Nanobody variants against a Fluviicola DUF4252 domain-containing protein

Target sequence: MKKLIMMFVLSLASSFAFSQNSASISESQLKTGKSNGVYEFSVPESITAEKVDAVKGYYKDYFTVAFNESTDVLKVTLLKNEDSNLNVVNRLLVALDLRTISVGGENMTFQDMKDRYLK

Starting nanobody (VHH): QWQLVESGGGLVQAGGSLRLSCTASGFTDKIVDNAWYRQTAGNEREWVAFIYPDGFTIYAKSVKGRFTISRDNAKNTVYLQMNSLKPEDTAVYYCATLVWDTDQGDYREYWGQGTPVTVSS

Co-folded model of the target and the binder:
Amino acid sequence: MKKLIMMFVLSLASSFAFSQNSASISESQLKTGKSNGVYEFSVPESITAEKVDAVKGYYKDYFTVAFNESTDVLKVTLLKNEDSNLNVVNRLLVALDLRTISVGGENMTFQDMKDRYLK
Amino acid sequence: QWQLVESGGGLVQAGGSLRLSCTASGFTDKIVDNAWYRQTAGNEREWVAFIYPDGFTIYAKSVKGRFTISRDNAKNTVYLQMNSLKPEDTAVYYCATLVWDTDQGDYREYWGQGTPVTVSS
Repeated sequence: MKKLIMMFVLSLASSFAFSQNSASISESQLKTGKSNGVYEFSVPESITAEKVDAVKGYYKDYFTVAFNESTDVLKVTLLKNEDSNLNVVNRLLVALDLRTISVGGENMTFQDMKDRYLK
Repeated sequence: QWQLVESGGGLVQAGGSLRLSCTASGFTDKIVDNAWYRQTAGNEREWVAFIYPDGFTIYAKSVKGRFTISRDNAKNTVYLQMNSLKPEDTAVYYCATLVWDTDQGDYREYWGQGTPVTVSS
């Protein structure tokens, strides 16, 4: 169970599985994002415009966020196409309770996504 | 080294209130987010509330308006004030400290042992 294994830390971490929703992104969208700093995630219907609006301003120094609730697409545009800004996208996703990324139907951590597709 | 200790759980009547506490030790100079999660029998752990270092808060829809997350940085303690409790709020509540690792672009996650809350109808 990837999310249980990835959630384990050396401290007093629980072994119980987390309630997980995934953000989905294609391999081709990841390659485009590496090139231009624009990442488009498909998110579950539980993600609302109200929830996105509540958190997006916290990250305004790293990226902008546009959300199309009719298509459930969360568009993240890095202010600078740098790894430091990209890493903060994971902070946004966790705040939205999106703890795994689905690429081609395979769930993985944000770090796994970066290691596999953005190197 | 890094430890979280939860308290304040118990049995309460529907409509009642409880205040959960989570005291952390070992955390220094890191970007630290705090959260409460809960888990019902046979289900996955679900997010309840999140608080940023500057005090900005967000809540799951099911608890918004009834629950309040707060933090006392001087005591390294995070609170969850739970009002207007419903039987559906019955769960084991877990405190989480999410330490942002800028170099790895990920969180290191530290979890309490859980504190059970039972809301009787």

The site on this DUF4252 protein is mostly helical. The binder's CDR2 lies against target A54, V55, Y58 and Y59, while CDR3 covers target N87, N90, R91 and V94. Binder D33, K64 and E109 form salt bridges with target R91, E50 and R99, respectively. Numbering is sequential along each chain and follows no antibody scheme. Every binding outcome here is computed from the interface of a predicted structure, and nothing is measured.

Design 1. The binder changes Y to F at position 52 in CDR2 and L to F at position 98 in CDR3. Y52 rests on target Y58 and Y59, hydrogen-bonding to the latter, while L98 grazes target V94. Predicted binding is much stronger, and this becomes the baseline. F52 keeps both tyrosine contacts and adds target A95, F98 lies against target V94 and R99, and binder Y37 and F50 pick up target D97 and A95, respectively. Fuller nonpolar packing probably outweighs the lost hydrogen bond, though either substitution could be responsible.

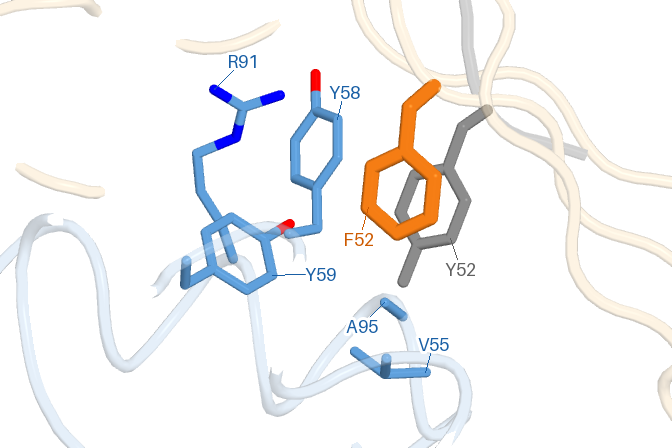
Y to F at position 52 beside target Y58, Y59 and A95, with the old side chain gray, the new one orange and target residues blue. Only one of the repeated predictions is pictured each time, with dashes for its possible hydrogen bonds; the description keeps to bonds found in a majority of the models.

Design 2. V to I at position 32 in CDR1 accompanies F to L at position 98. V32 has no stable partner, whereas F98 contacts target V94 and R99. The pair is predicted to weaken binding greatly. I32 also stays clear of the target, and L98 keeps V94 but misses R99, which suggests that the ring's reach matters.

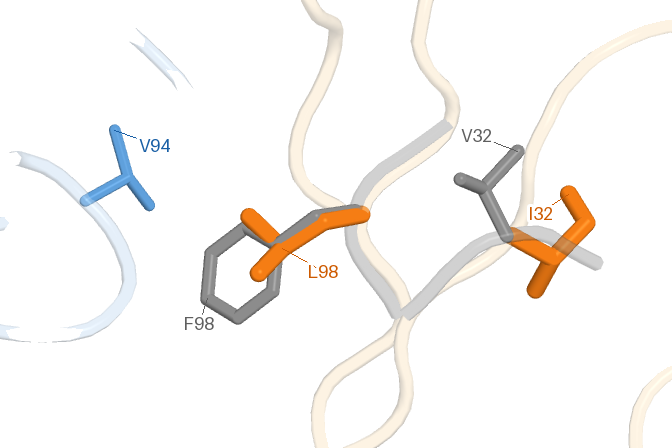
F to L at position 98 and V to I at position 32, with target V94 and the old binder superposed on the new pose.

Design 3. The substitutions are D to G at position 33 in CDR1 and F to R at position 98. D33 pairs with target R91, and F98 covers target V94 and R99. Predicted binding is far weaker. No reliable pose emerges, so new contacts cannot be read. Removing an acid and adding a positive charge near two target arginines may well be unfavorable.

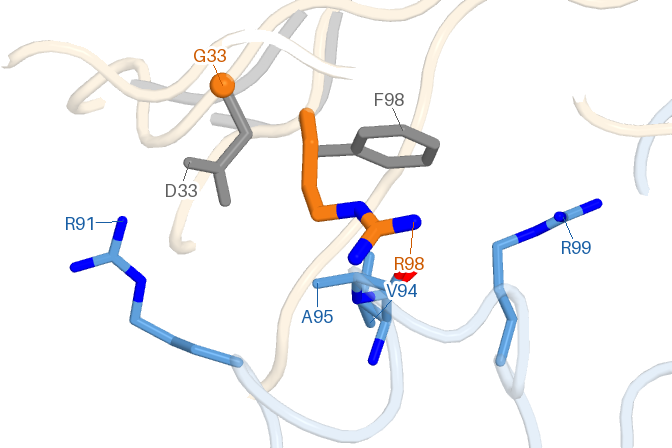
D to G at position 33 and F to R at position 98, overlaid on the baseline pose near target R91, V94 and R99.

Design 4. CDR3 takes W to M at position 100 and D to N at position 106. W100 spans target N90, R91 and V94, while D106 only brushes target Q111. These changes are predicted to weaken binding. In a shifted pose, M100 meets target N87 and R91, and N106 remains marginal. A flexible methionine may cover this helix less well than the broad indole.

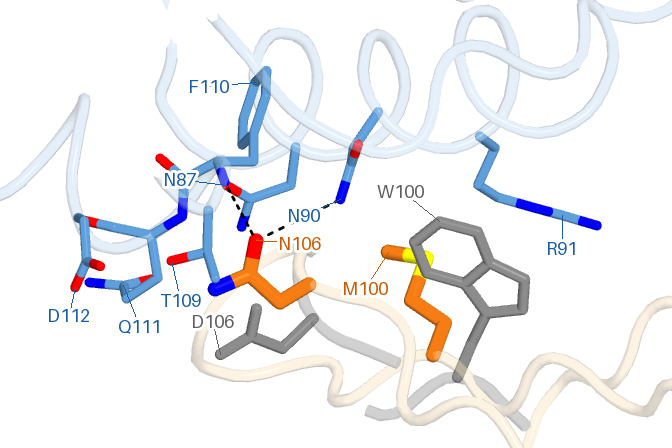
W to M at position 100 and D to N at position 106, with target N87, N90, R91 and Q111.

Design 5. Further along CDR3 come E to D at position 109 and Y to S at position 110. E109 bridges to target R99, and binder Y110 has no lasting contact. Predicted binding is essentially unchanged, so the baseline stays. Neither new residue holds the target. The shorter acid gives up the salt bridge, which appears dispensable here, although a new contact between binder I31 and target R91 could compensate.

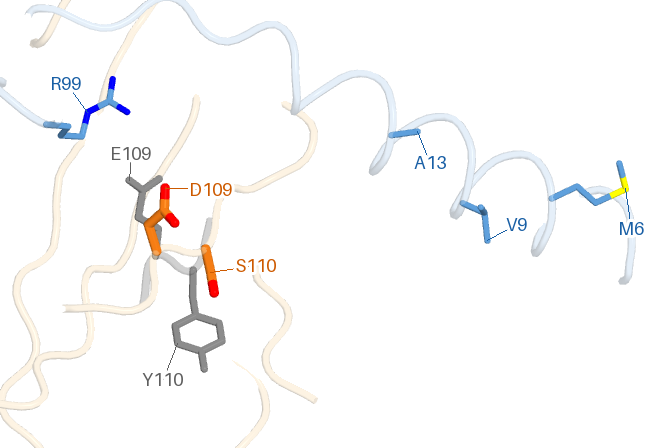
E to D at position 109 and Y to S at position 110, with target M6, V9, A13 and R99.

Design 6. This design combines V to I at position 32 with D to S at position 103 in CDR3. V32 sits outside the contact surface, and D103 makes a backbone hydrogen bond to target N87. There is little change in predicted binding, and neither substitution is kept. S103 makes the same bond, presumably because a main-chain interaction asks little of the side chain.

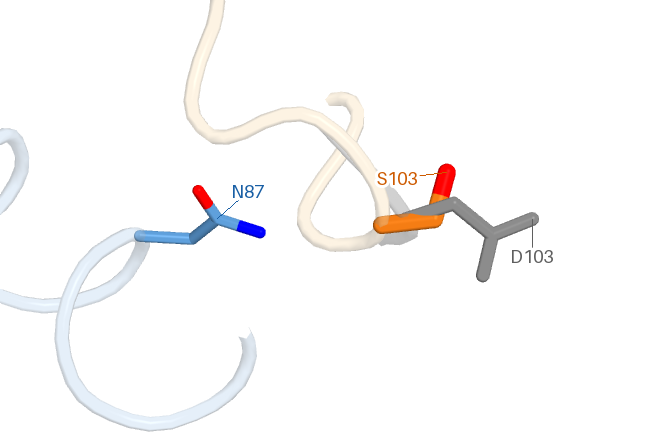
D to S at position 103 beside target N87.

Design 7. CDR2 receives D to G at position 54 and I to L at position 58. Binder D54 leans on target Y58, and binder I58 on target A54 and V55. Predicted binding is weaker. Glycine hardly reaches the tyrosine, while leucine retains both partners. Lost packing at position 54 is a plausible cause, but leucine's different branching could contribute.

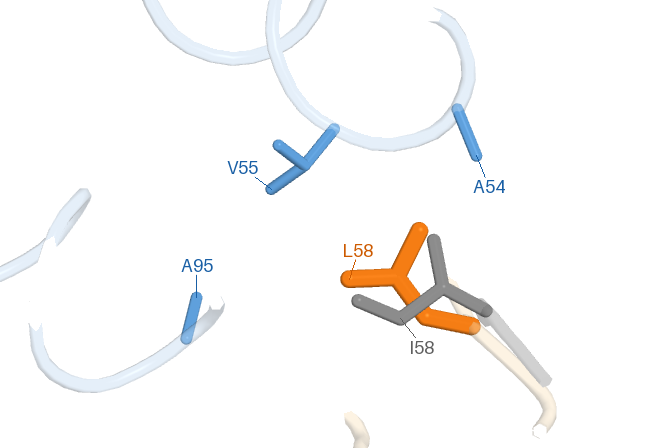
I to L at position 58 with target A54, V55 and A95.

Design 8. Also in CDR2, F to L at position 50 joins D to Y at position 54. F50 touches target A95, and D54 touches target Y58. Together they are predicted to weaken binding sharply. The pose shifts: L50 still meets A95, but Y54 finds no stable partner and binder F98 loses target R99. Shrinking one side chain while enlarging another may disturb how the binder seats.

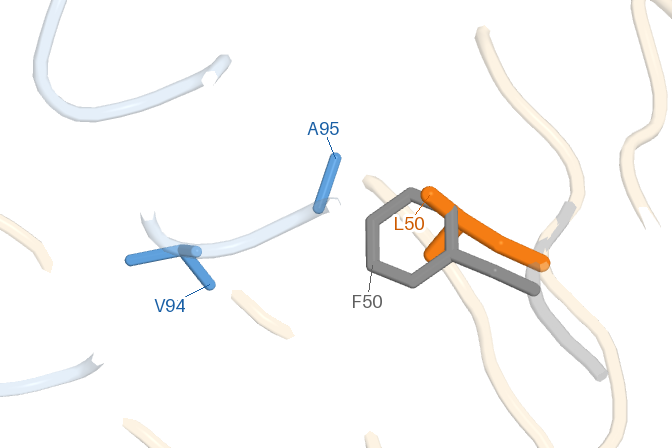
F to L at position 50 beside target V94 and A95.

Design 9. V to I at position 32 now comes with Q to R at position 104 in CDR3. V32 lacks a regular contact, while Q104 has a backbone hydrogen bond to target K114. Predicted binding stays about level, and the baseline is retained. R104 preserves that bond and adds packing against target Q111, apparently to little effect, and I32 remains uninvolved.

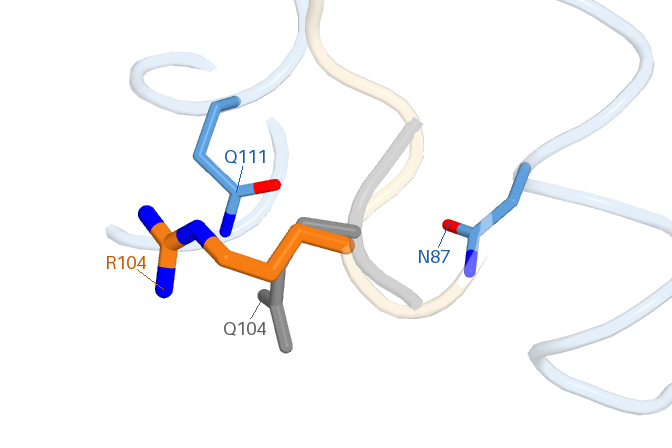
Q to R at position 104 with target N87 and Q111.

Design 10. Here D to A at position 33 is paired with F to M at position 98. The aspartate bridges to target R91, and the ring rests on target V94 and R99. The result is much weaker predicted binding. The binder cannot be placed with confidence. Alanine cannot form the salt bridge and methionine lacks a flat face, so either loss could be responsible.

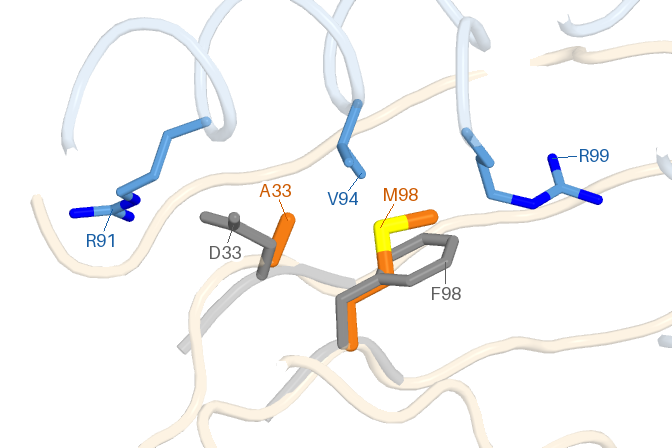
D to A at position 33 and F to M at position 98, overlaid on the baseline pose near target R91, V94 and R99.

Design 11. The binder takes F to L at position 50 and E to R at position 109, whose original side chains contact target A95 and R99, respectively. Binding is predicted to be far weaker. The binder adopts a different pose, with R109 bridging to target D97 and L50 skimming target V94 and R99. Charge reversal near R99 may drive the rearrangement, though the missing ring is also suspect.

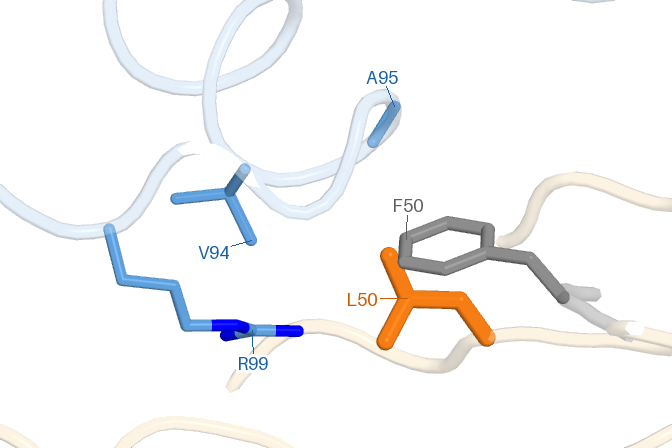
F to L at position 50 with target V94, A95 and R99.

Design 12. F to L at position 52 accompanies E to W at position 109. F52 sits against target Y58, Y59 and A95, and E109 pairs with target R99. This combination is predicted to weaken binding severely. With no dependable pose, contacts cannot explain the result, although a bulky indole might fit poorly where the acid sits.

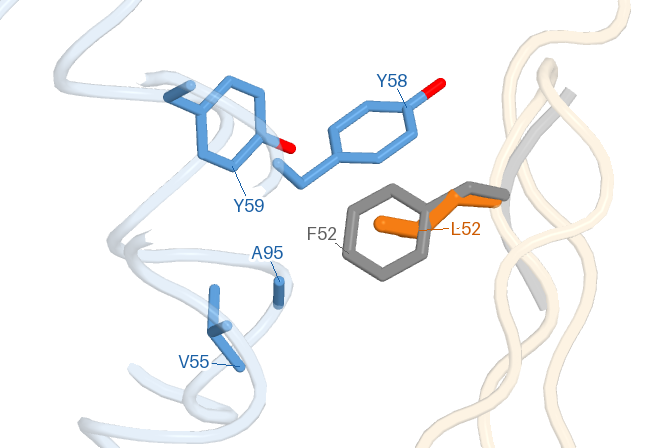
F to L at position 52, overlaid on the baseline pose near target V55, Y58, Y59 and A95.

Design 13. The changes are F to M at position 56 in CDR2 and Y to F at position 107 in CDR3. F56 contacts target Y58, while Y107 lies on target V94 and R99 and hydrogen-bonds to the R99 backbone. Predicted binding is stronger, and both substitutions enter the baseline. Each keeps its packing partners, while binder I31 gains target R91 and binder F50 gains target V94. Closer overall packing seems to offset the missing hydroxyl, but neither substitution can be credited alone.

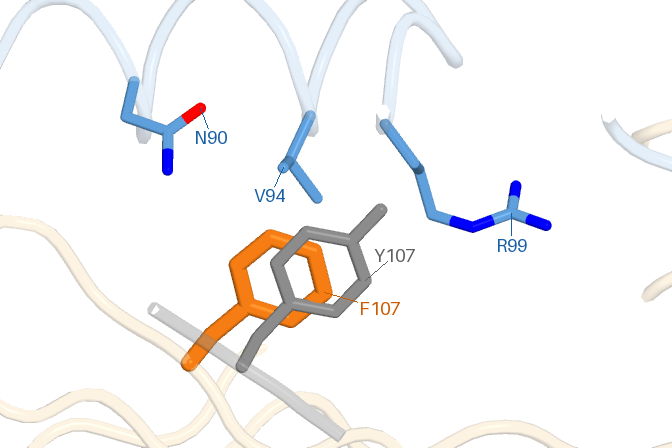
Y to F at position 107 with target N90, V94 and R99.

Design 14. The new baseline receives M to L at position 56 and W to F at position 100. M56 touches target Y58, and W100 covers target N90, R91 and V94. The pair is predicted to weaken binding. L56 keeps its partner, but F100 loses N90, and binder I31 parts from R91. As in design 4, a smaller replacement for tryptophan probably covers too little of the helix.

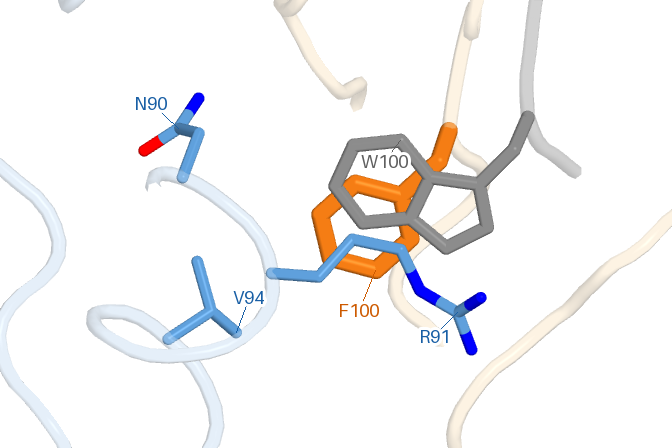
W to F at position 100 beside target N90, R91 and V94.

Design 15. F to N at position 52 comes with F to P at position 107. F52 contacts target V55, Y58, Y59 and A95, and F107 contacts target V94 and R99. The substitutions are predicted to strengthen binding, and both are carried forward. Both new residues make only glancing contact, but the pose shifts. Binder M56 gains target V55, and binder G105 and D106 hydrogen-bond to target Q111 and T109, respectively, while binder D103 and Q104 lose their backbone bonds to the target. Proline may favor a better-fitting CDR3 shape, though its effect is not isolated.

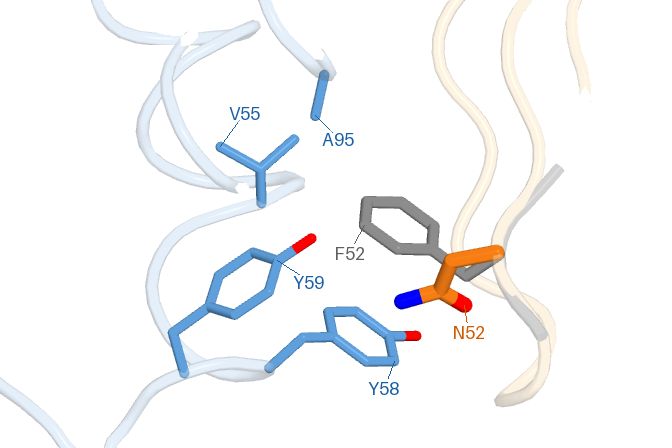
F to N at position 52 with target V55, Y58, Y59 and A95.

Design 16. This design has D to S at position 33 and I to Q at position 58. Binder D33 pairs with target R91, and binder I58 rests on target V55. Predicted binding is much weaker. S33 has no lasting contact, while Q58 keeps V55 and hydrogen-bonds to the backbone of target K51. The lost salt bridge is the likeliest cause, although a polar amide beside valine may add to the cost.

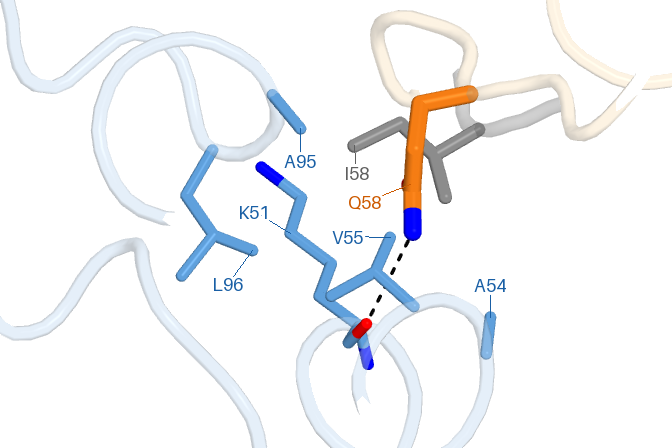
I to Q at position 58 with target K51, A54 and V55.

Design 15 is the best overall, with far stronger predicted binding than the start and a confidently modelled interface. It carries N52, M56, F98 and P107.

Its sequence: QWQLVESGGGLVQAGGSLRLSCTASGFTDKIVDNAWYRQTAGNEREWVAFINPDGMTIYAKSVKGRFTISRDNAKNTVYLQMNSLKPEDTAVYYCATFVWDTDQGDPREYWGQGTPVTVSS

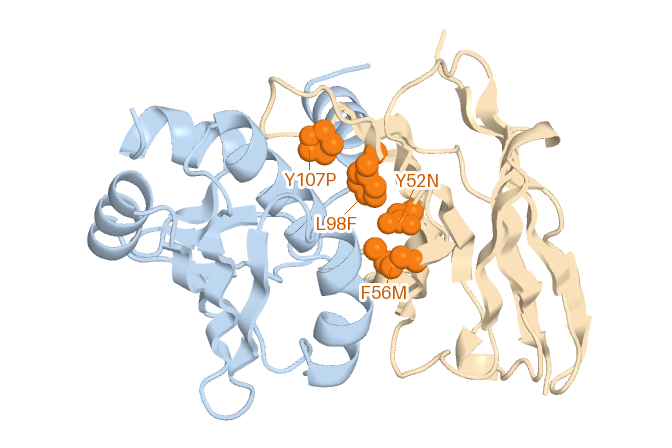
The whole final complex, with the target pale blue, the binder pale orange and side chains that differ from the start as orange spheres.

The predictions favor a binder with an acid at position 33 facing target R91, phenylalanine at 98 against target V94 and R99, and tryptophan at 100 across target N90, R91 and V94. Every design replacing one of these fares worse, always alongside a second substitution. The case for F98 is clearest, because its companion in design 2, I32, also appears in two neutral designs.

In CDR2, the predictions favor keeping F50 against target V94 and A95, D54 against target Y58, and nonpolar side chains at 56 and 58 over the target's V55, Y58 and Y59 patch. Framework Y37, W47 and K64 add contacts that remain untested. Binder positions 52 and 107 need no rings when asparagine and proline come together, and positions 32, 103, 104 and 110 tolerate the changes tried.

A shorter acid is acceptable at binder position 109, but arginine or tryptophan there, like leucine at 50, occurs only in designs with much weaker predicted binding. The predictions advise against those choices, against removing the acid at 33, and against giving up the aromatic cover at 98 and 100.